# Nanobody edits against a bacterial tRNA-binding domain-containing protein

The target is a bacterial tRNA-binding domain-containing protein.

Target sequence: MGTVSFEEFSRIEMRVGKVESVEDHPGADKLYILRVNIGDRTIQTVAGLKPYMNREALKGRLVTVVVNLEPAMLRGVRSEGMILAAQEGERVVLLVPDGEIGAGARIR

Starting nanobody, numbered sequentially along the chain: QVQLAESGGGLVQAGGSLRLSCAASGRNFRALAMGWFRQAPGKERDFVAGIIISTGRTYYADSVKGRFTITRDNYKNTLYLQMDSLKPEDTAVYYCKGIYESLSSSSEISVWGQGTLVTVSS

Co-folded model of the target and the binder:
């Protein structure tokens, strides 16, 4: 695996987001459709988190979101960002702020 | 427990319209989301359209957006798919799917209907 330059990494825009809603994806068994407040707007994202956590565990939670990905269609639903998670085998956990901070905070 | 029954399929000429229905029966379950899928011969079952019951929000595959409309009659517990401007490529067996939550245990299940054939001739 090669390295990336600081300039390459700096093109990725990340924000602290607050999960406002979580819906089951009607077209995919493993996907949630989330609406995430990133401070200045709310974005829609599609994430394969359903096997690992309940809707209740996600709603209202602060998360780390990549917000400048090219939009993608995932089983007929538009996804405008990516919630970051760590995976170890079958264990998946979200990357979250260590302390209190507001939705929309920049990640550097 | 929950059973889904599709109807309304048939033979139609290109450019025509059909309306599919999916009647749900069963007790002690709450619908969370419902959708339509289709399977053409030799292909995987593809998502067509879906609706979130609590919000009424709808989602469509790109191939049908603007031509198909999903709706639900809450009183009759029936899901509909209005299919307009039909093309031969829409030929498939159409399946209804529901995601339900048990009112007693809060467990979640997925339920499929047996399908209804739609044939679009040119």
């Amino acid at each position: 695996m090669g390295t990336v330059s600081f300039e390459e990494f700096s093109r990725i825009e990340m924000r602290v987001g607050k999960v406002e809603s979580v819906e089951d994806h009607p077209g995919a068994d493993k996907l949630y459709i989330l609406r995430v407040n990133i401070g200045d707007r709310t974005i829609q994202t599609v994430a394969g988190l359903k096997p690992y956590m309940n809707r209740e565990a996600l709603k209202g939670r602060l998360v780390t979101v990549v917000v400048n990905l090219e939009p993608a269609m995932l089983r007929g639903v538009r996804s405008e960002g990516m919630i970051l998670a760590a995976q170890e085998g079958e264990r998946v956990v979200l990357l979250v702020p260590d302390g209190e901070i507001g939705a929309g905070a920049r990640i550097r | 427990q929950v059973q889904l029954a599709e109807s309304g399929g048939g033979l139609v000429q290109a450019g025509g319209s059909l309306r599919l229905s999916c009647a749900a029966s069963g007790r002690n379950f709450r619908a969370l989301a419902m959708g339509w899928f289709r399977q053409a011969p030799g292909k995987e079952r593809d998502f067509v359209a879906g609706i979130i019951i609590s919000t009424g929000r709808t989602y469509y595959a790109d191939s049908v957006k603007g031509r198909f409309t999903i709706t639900r009659d809450n009183y009759k517990n029936t899901l509909y798919l209005q299919m307009d401007s039909l093309k031969p490529e829409d030929t498939a067996v159409y399946y209804c799917k529901g995601i339900y939550e048990s009112l007693s245990s809060s467990s979640e299940i997925s339920v499929w209907g047996q399908g209804t054939l739609v044939t679009v001739s040119s």

All structures and outcomes here are computed predictions rather than measurements.

## I52→T and I99→K

In the starting binder, I52 of CDR2 rests against target E23 and P26, while I99 of CDR3 only grazes target D24, H25 and P26. Together, the edits are predicted to render the binder more potent, and this variant becomes the parent sequence.

T52 hydrogen-bonds to target E23. K99 forms a salt bridge with target D24 and hydrogen-bonds to the backbone of target H25 and A28, though it also approaches the positive target K50. Both edits put a hydrogen-bond donor beside an acidic residue, which probably explains the gain, but their shares cannot be separated.

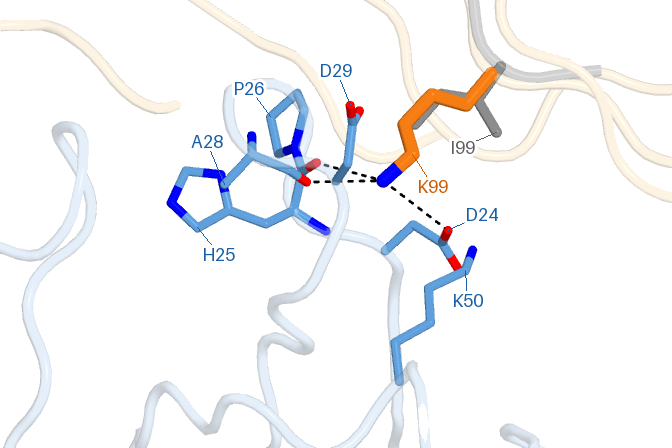
I99→K is shown with target D24, H25, P26, A28, D29 and K50, with the old side chain in gray, the new one in orange and target residues in blue. Each close-up shows one of several predicted models, with close polar atoms joined by dashes; the text goes by what most predictions agree on, which may be fewer bonds.

## S107→D and S110→Y

Both binder serines lie in CDR3, where S107 has no lasting target contact and S110 brushes target D29. This variant is predicted to bind worse, so the parent sequence stays.

Y110 lies against target D29, and D107 stays clear of the target. Binder S54 now bonds to target E23 through its side chain instead of its backbone. These small changes do not explain the decline.

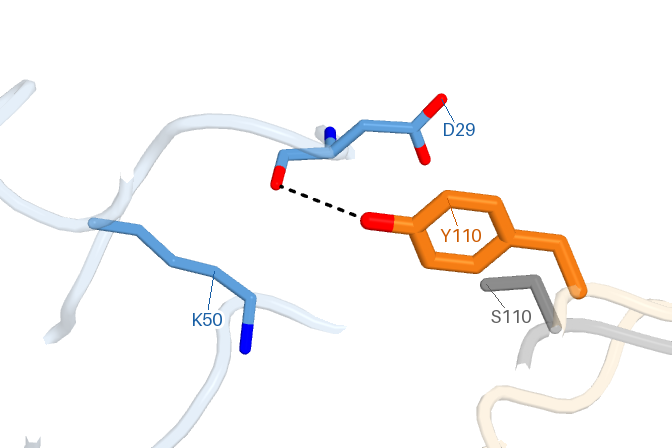
S110→Y is shown with target D29 and K50.

## Y59→E and K99→T

Binder Y59, in CDR2, covers target I33 and V77, and binder K99 holds target D24 and the adjoining loop backbone. The edits greatly weaken predicted binding and are dropped.

The variant has no reliable docked structure. Glutamate is probably a poor partner for the hydrophobic patch, and threonine lacks lysine's reach and charge. Either loss could be responsible.

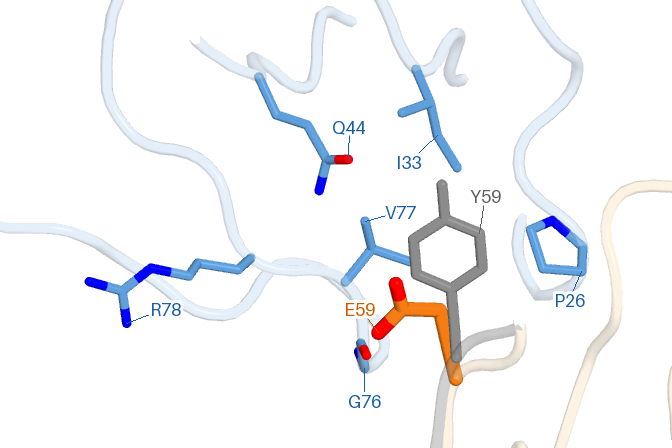
Y59→E is shown with target P26, I33, Q44, G76, V77 and R78.

## E101→R and S110→Y

In CDR3, binder E101 forms a salt bridge with target R55 while sitting near target E56, both on a helix. Binder S110 skims target D29. The edits render the binder less potent in the prediction, and neither is kept.

Y110 contacts target D29 and hydrogen-bonds to its backbone. R101 faces the like charge of target R55 with no salt bridge to compensate, which may outweigh what the tyrosine adds.

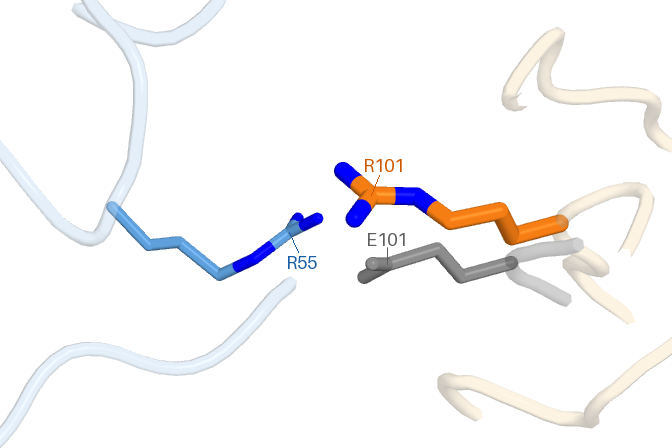
E101→R is shown with target R55.

## T52→K and Y59→G

Binder T52 hydrogen-bonds to target E23, and binder Y59 sits on target I33 and V77. The modelled variant binds far worse, leaving the parent sequence unchanged.

Its position on the target is uncertain. Glycine removes the ring that covers the hydrophobic patch. Lysine complements E23 in charge but may be too long for the space threonine occupies.

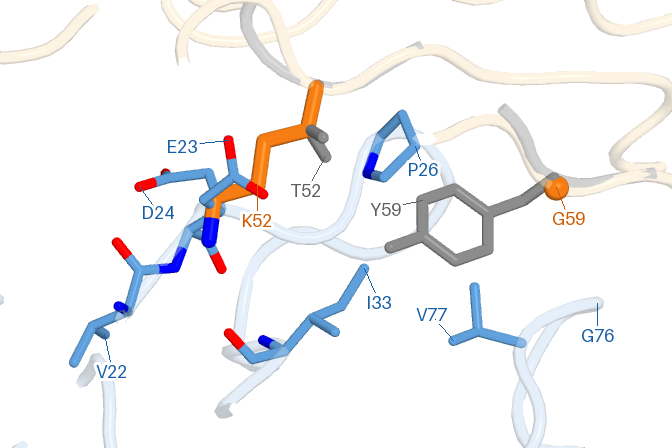
Y59→G and T52→K are laid onto the earlier design's pose, with target V22, E23, D24, P26, I33, G76 and V77.

## T52→M and S54→Y

These CDR2 residues both hydrogen-bond to target E23, T52 through its side chain and S54 through its backbone. The edits are predicted to weaken binding sharply and are discarded.

No dependable pose emerges. Methionine cannot replace threonine's hydroxyl, and both new side chains are larger, so they may crowd the turn that wraps the target carboxylate.

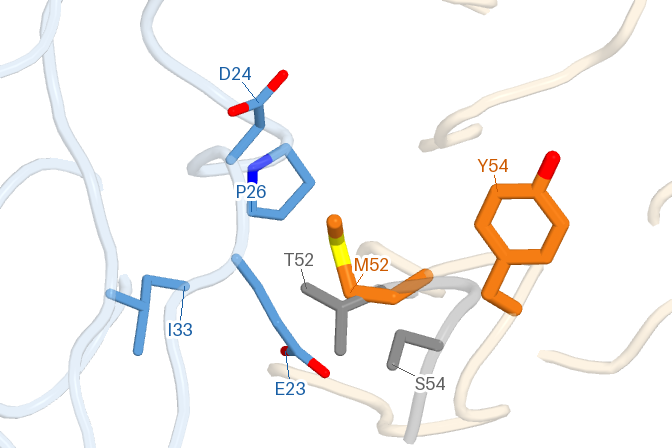
T52→M and S54→Y are shown with target E23, D24, P26 and I33.

## G50→L and K99→N

Binder G50, in CDR2, lies just within reach of target P26, and binder K99 engages target D24 and the backbone of target H25 and A28. The edits render the binder much less potent in the model, so the parent sequence stands.

The docking is too uncertain to assign contacts. Leucine may fill space that the target proline needs, while asparagine, though polar, is short and cannot form lysine's salt bridge.

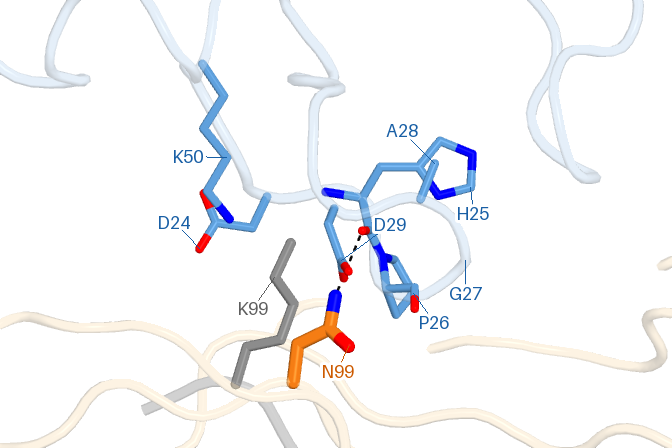
K99→N is shown with target D24, H25, P26, G27, A28, D29 and K50.

## A33→L and I51→H

Binder A33, in CDR1, fits against target D24 and P26, and binder I51, in CDR2, has only a glancing contact with that proline. This variant is expected to bind far worse and is set aside.

L33 keeps target P26 but loses D24, and H51 makes no sustained contact. Elsewhere, binder L32 leaves target R55 and binder F47 leaves target R75, while binder Y59 gains target E23 and P26 and binder D62 reaches target M73. Such scattered changes suggest that the binder shifts, perhaps to accommodate the leucine.

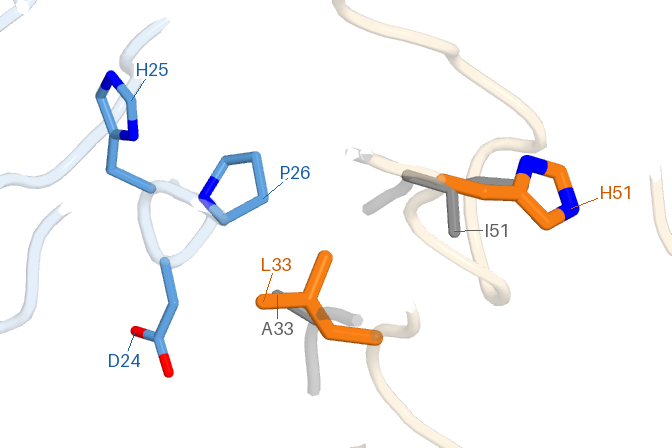
A33→L and I51→H are shown with target D24, H25 and P26.

## T55→H and S110→H

Binder T55, in CDR2, hydrogen-bonds to target E23 through both backbone and side chain, while binder S110 scarcely meets target D29. The edits weaken predicted binding and are not carried forward.

H55 touches target S21 and E23 and keeps the backbone bond, but the side-chain bond is gone. H110 gains a hydrogen bond to target D29. Binder A33 and F47 also lose target D24 and R75, respectively. The missing hydroxyl at binder position 55 is one plausible cause.

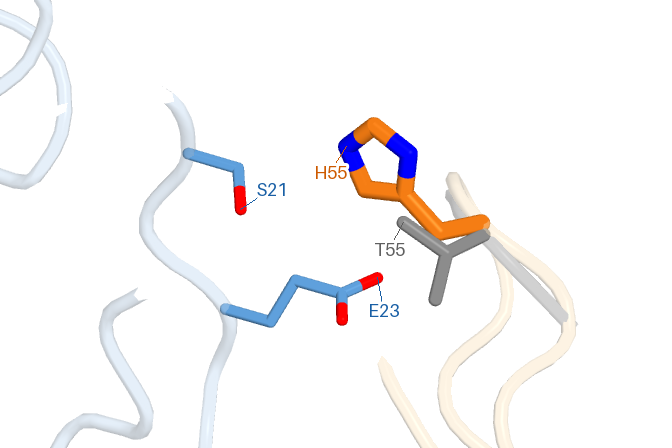
T55→H is shown with target S21 and E23.

## L32→F and Y59→A

Binder L32, in CDR1, leans on target R55, and binder Y59 spans target I33 and V77. The edits are predicted to render the binder far less potent, and the parent sequence is retained.

The model cannot place this variant with confidence. Alanine is probably too small to cover the hydrophobic patch, although the phenylalanine may contribute to the loss.

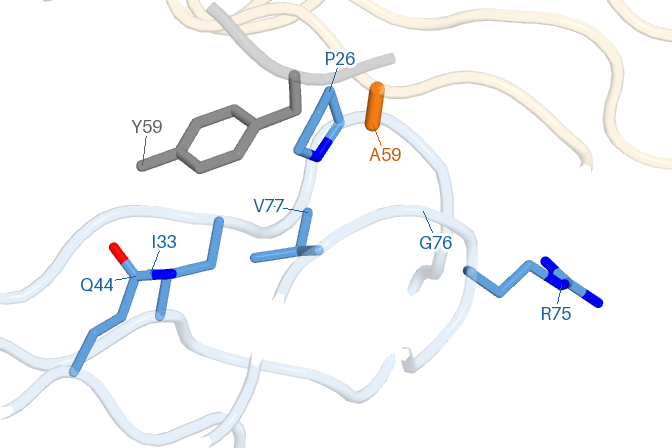
Y59→A is shown with target P26, I33, Q44, R75, G76 and V77.

## T55→S and S110→Y

Binder T55 presses against target E23 and hydrogen-bonds to it, whereas binder S110 makes only slight contact with target D29. This variant is predicted to bind better and becomes the parent sequence.

S55 preserves the backbone and side-chain bonds to target E23 without threonine's methyl group, and Y110 rests on target D29. Binder K99 is no longer close to target K50, which may ease repulsion, though binder F47 loses target G76. S110→Y also appears in the worse-scoring variants with S107→D and E101→R, so any benefit from it seems to depend on its companions.

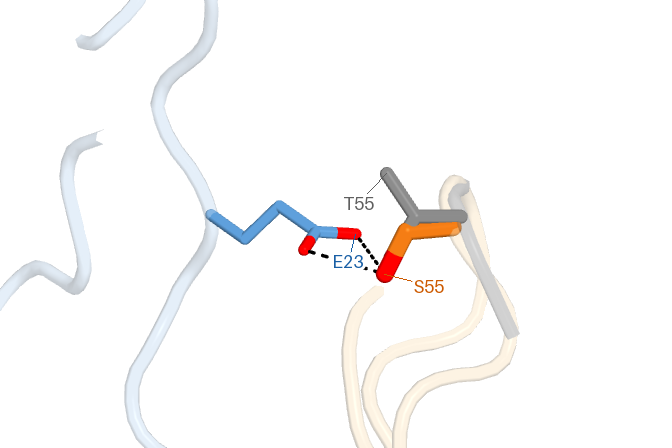
T55→S is shown with target E23.

## L32→F and Y59→W

Binder L32 contacts target R55, and binder Y59 lies over target I33 and V77. The edits substantially weaken computed binding and are dropped.

F32 touches target D24 and R55, and W59 extends its coverage to target P26 and Q44. Meanwhile, binder A33 loses target D24, and binder R57 trades packing on target R35 for a hydrogen bond to target Q44. The larger rings may displace their neighbors. L32→F accompanies both Y59→A and Y59→W, so neither loss can be assigned to position 59 alone.

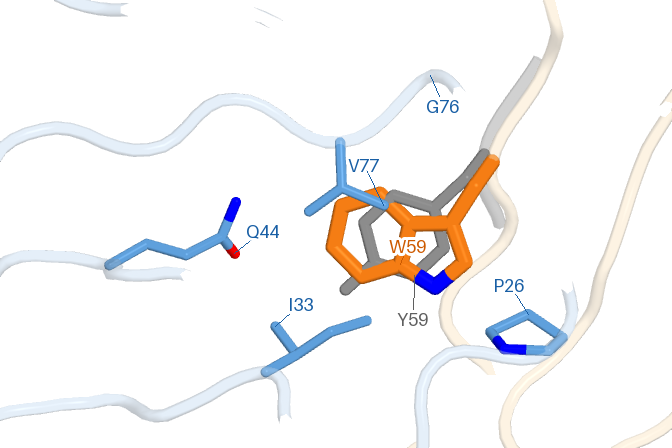
Y59→W is shown with target P26, I33, Q44, G76 and V77.

## E101→R and L103→T

Binder E101 pairs with target R55 and sits near the like charge of target E56. Binder L103, also in CDR3, has no regular target contact. The edits render the binder more potent in the prediction, and both enter the parent sequence.

R101 remains near target R55 but now forms a salt bridge with target E56, which it lacks in the earlier E101→R variant. That pairing may account for the different outcome. Binder Y110 also gains a bond to the backbone of target D29, while binder L32 loosens from target R55. T103 stays off the target, though an indirect effect on the loop is possible.

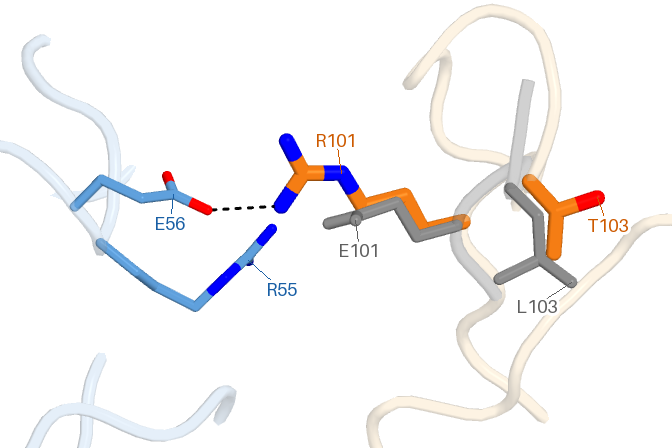
E101→R and L103→T are shown with target R55 and E56.

## I51→V and S106→T

Binder I51 just reaches target P26, and binder S106, in CDR3, has no persistent contact. The modelled variant binds about the same, so the parent sequence stays.

V51 and T106 behave like the residues they replace, as expected for conservative edits at the margin. Binder S54 regains a backbone bond to target E23, and binder K99 loses its salt bridge with target D24, with no clear net effect.

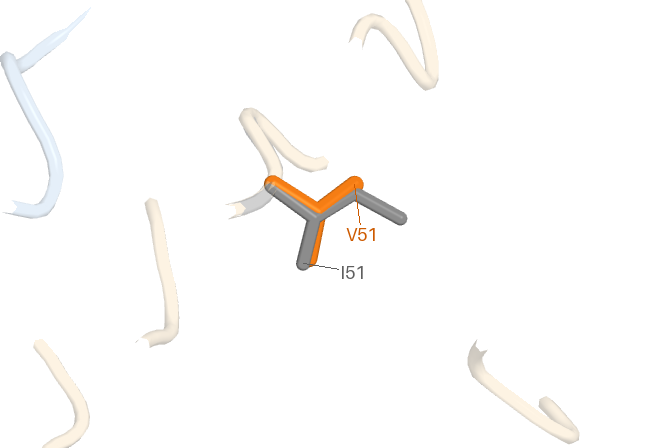
I51→V is shown, with no target residue close enough to be drawn.

## F29→Y and S107→D

Neither binder F29, in CDR1, nor binder S107 maintains contact with the target. The edits have essentially no effect on predicted binding and are not kept.

The new side chains also stay off the target. Binder K99 again loses its salt bridge with target D24, which suggests that its bonds to the target backbone may matter more than that charge pair.

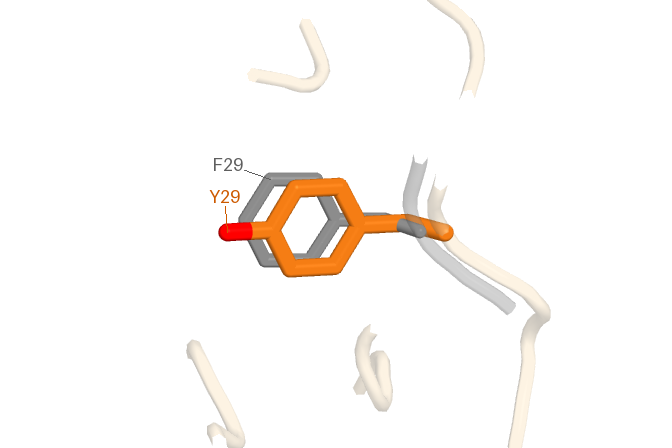
F29→Y is shown, with no target residue close enough to be drawn.

## R101→E and Y110→S

Binder R101 pairs with target E56, and binder Y110 lies on target D29 and bonds to its backbone. Restoring both starting residues is predicted to render the binder much less potent, so R101 and Y110 remain.

No convincing pose is found. Losing these CDR3 contacts together is a likely factor. However, earlier designs dock with E101 and S110, so the size of the drop may reflect the presence of binder S55 and T103.

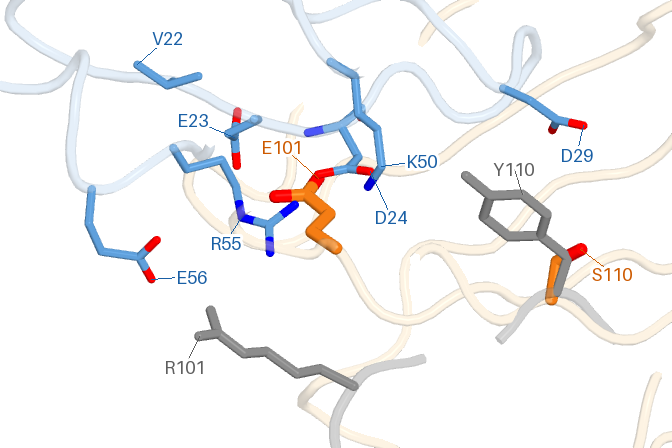
R101→E and Y110→S are laid onto the earlier design's pose, with target V22, E23, D24, D29, K50, R55 and E56.

## L32→P and S55→G

Binder L32 now only brushes target D24 and R55, while binder S55 hydrogen-bonds to target E23 through backbone and side chain. This variant is predicted to bind far worse and is discarded.

It has no well-defined placement on the target. Glycine removes the hydroxyl that meets E23, and proline may distort CDR1 beside the closely fitted binder A33.

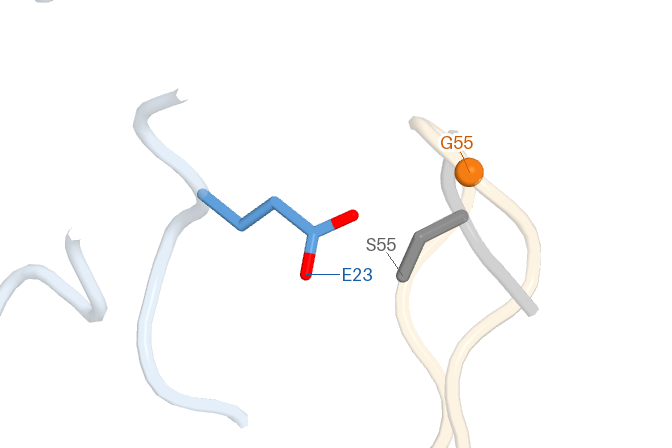
S55→G is shown with target E23.

## M34→F and T52→R

Binder M34, in CDR1, has marginal contact with target P26. Binder T52 touches that proline and hydrogen-bonds to target E23. The edits severely weaken modelled binding, and the parent sequence is unchanged.

The resulting pose is unreliable. Arginine, like lysine and methionine before it, may be too long for position 52. Phenylalanine could also disturb the nanobody core, into which position 34 usually points.

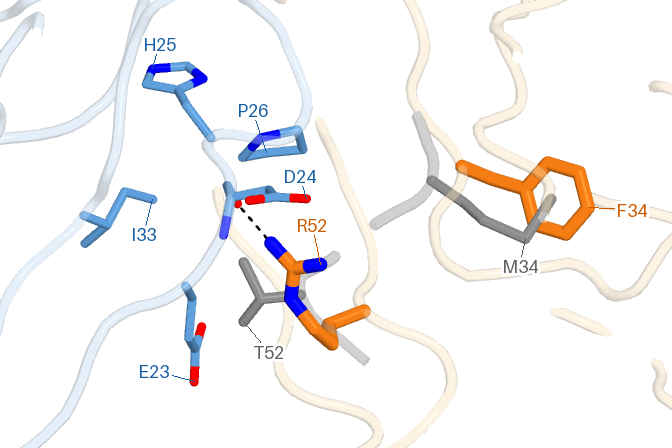
T52→R and M34→F are shown with target E23, D24, H25, P26 and I33.

## What this target wants from a binder

The best design carries I52→T, T55→S, I99→K, E101→R, L103→T and S110→Y. It is predicted to bind far better than the starting nanobody, with a confidently modelled interface.

Final sequence: QVQLAESGGGLVQAGGSLRLSCAASGRNFRALAMGWFRQAPGKERDFVAGITISSGRTYYADSVKGRFTITRDNYKNTLYLQMDSLKPEDTAVYYCKGKYRSTSSSSEIYVWGQGTLVTVSS

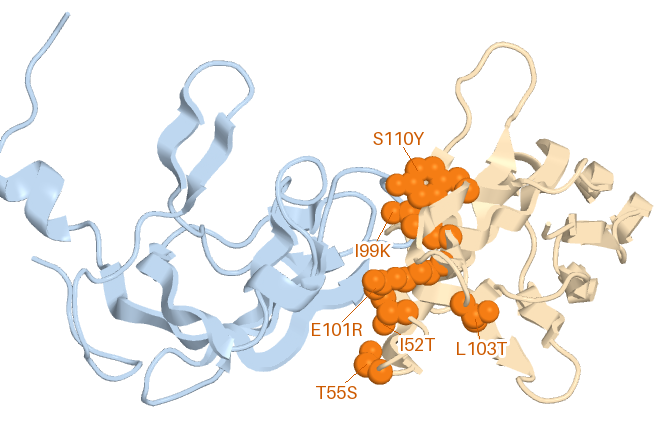
The whole final complex is shown with the target in pale blue, the binder in pale orange and side chains that differ from the start as orange spheres.

The predictions favor a close fit around the target stretch from E23 to D29. Target E23 suits small hydroxyl side chains, supplied by binder T52 and S55. Target P26 and G27 sit against binder A33 and the framework rings F37 and F47, with F47 also reaching target R75 and G76. Binder Y59 covers target I33 and V77, and binder R57 packs on target R35 despite their like charges.

In CDR3, the predictions favor long, charged side chains with specific partners. Binder K99 reaches target D24 and the backbone of target H25 and A28, binder K97 pairs with target D29, and binder E108 pairs with target K50 and R55. Binder Y110 adds a ring against target D29, and binder R101 appears useful when it reaches target E56. Binder positions 29, 106 and 107 look tolerant of the edits tried.

The predictions argue against added bulk at binder positions 32, 33, 50 and 54, long side chains at 52, losing the hydroxyl at 55, shortening K99 or replacing Y59. Every edit comes paired with another, so these cautions are inferences, and they are best supported where several variants agree, at positions 52, 55, 59 and 99.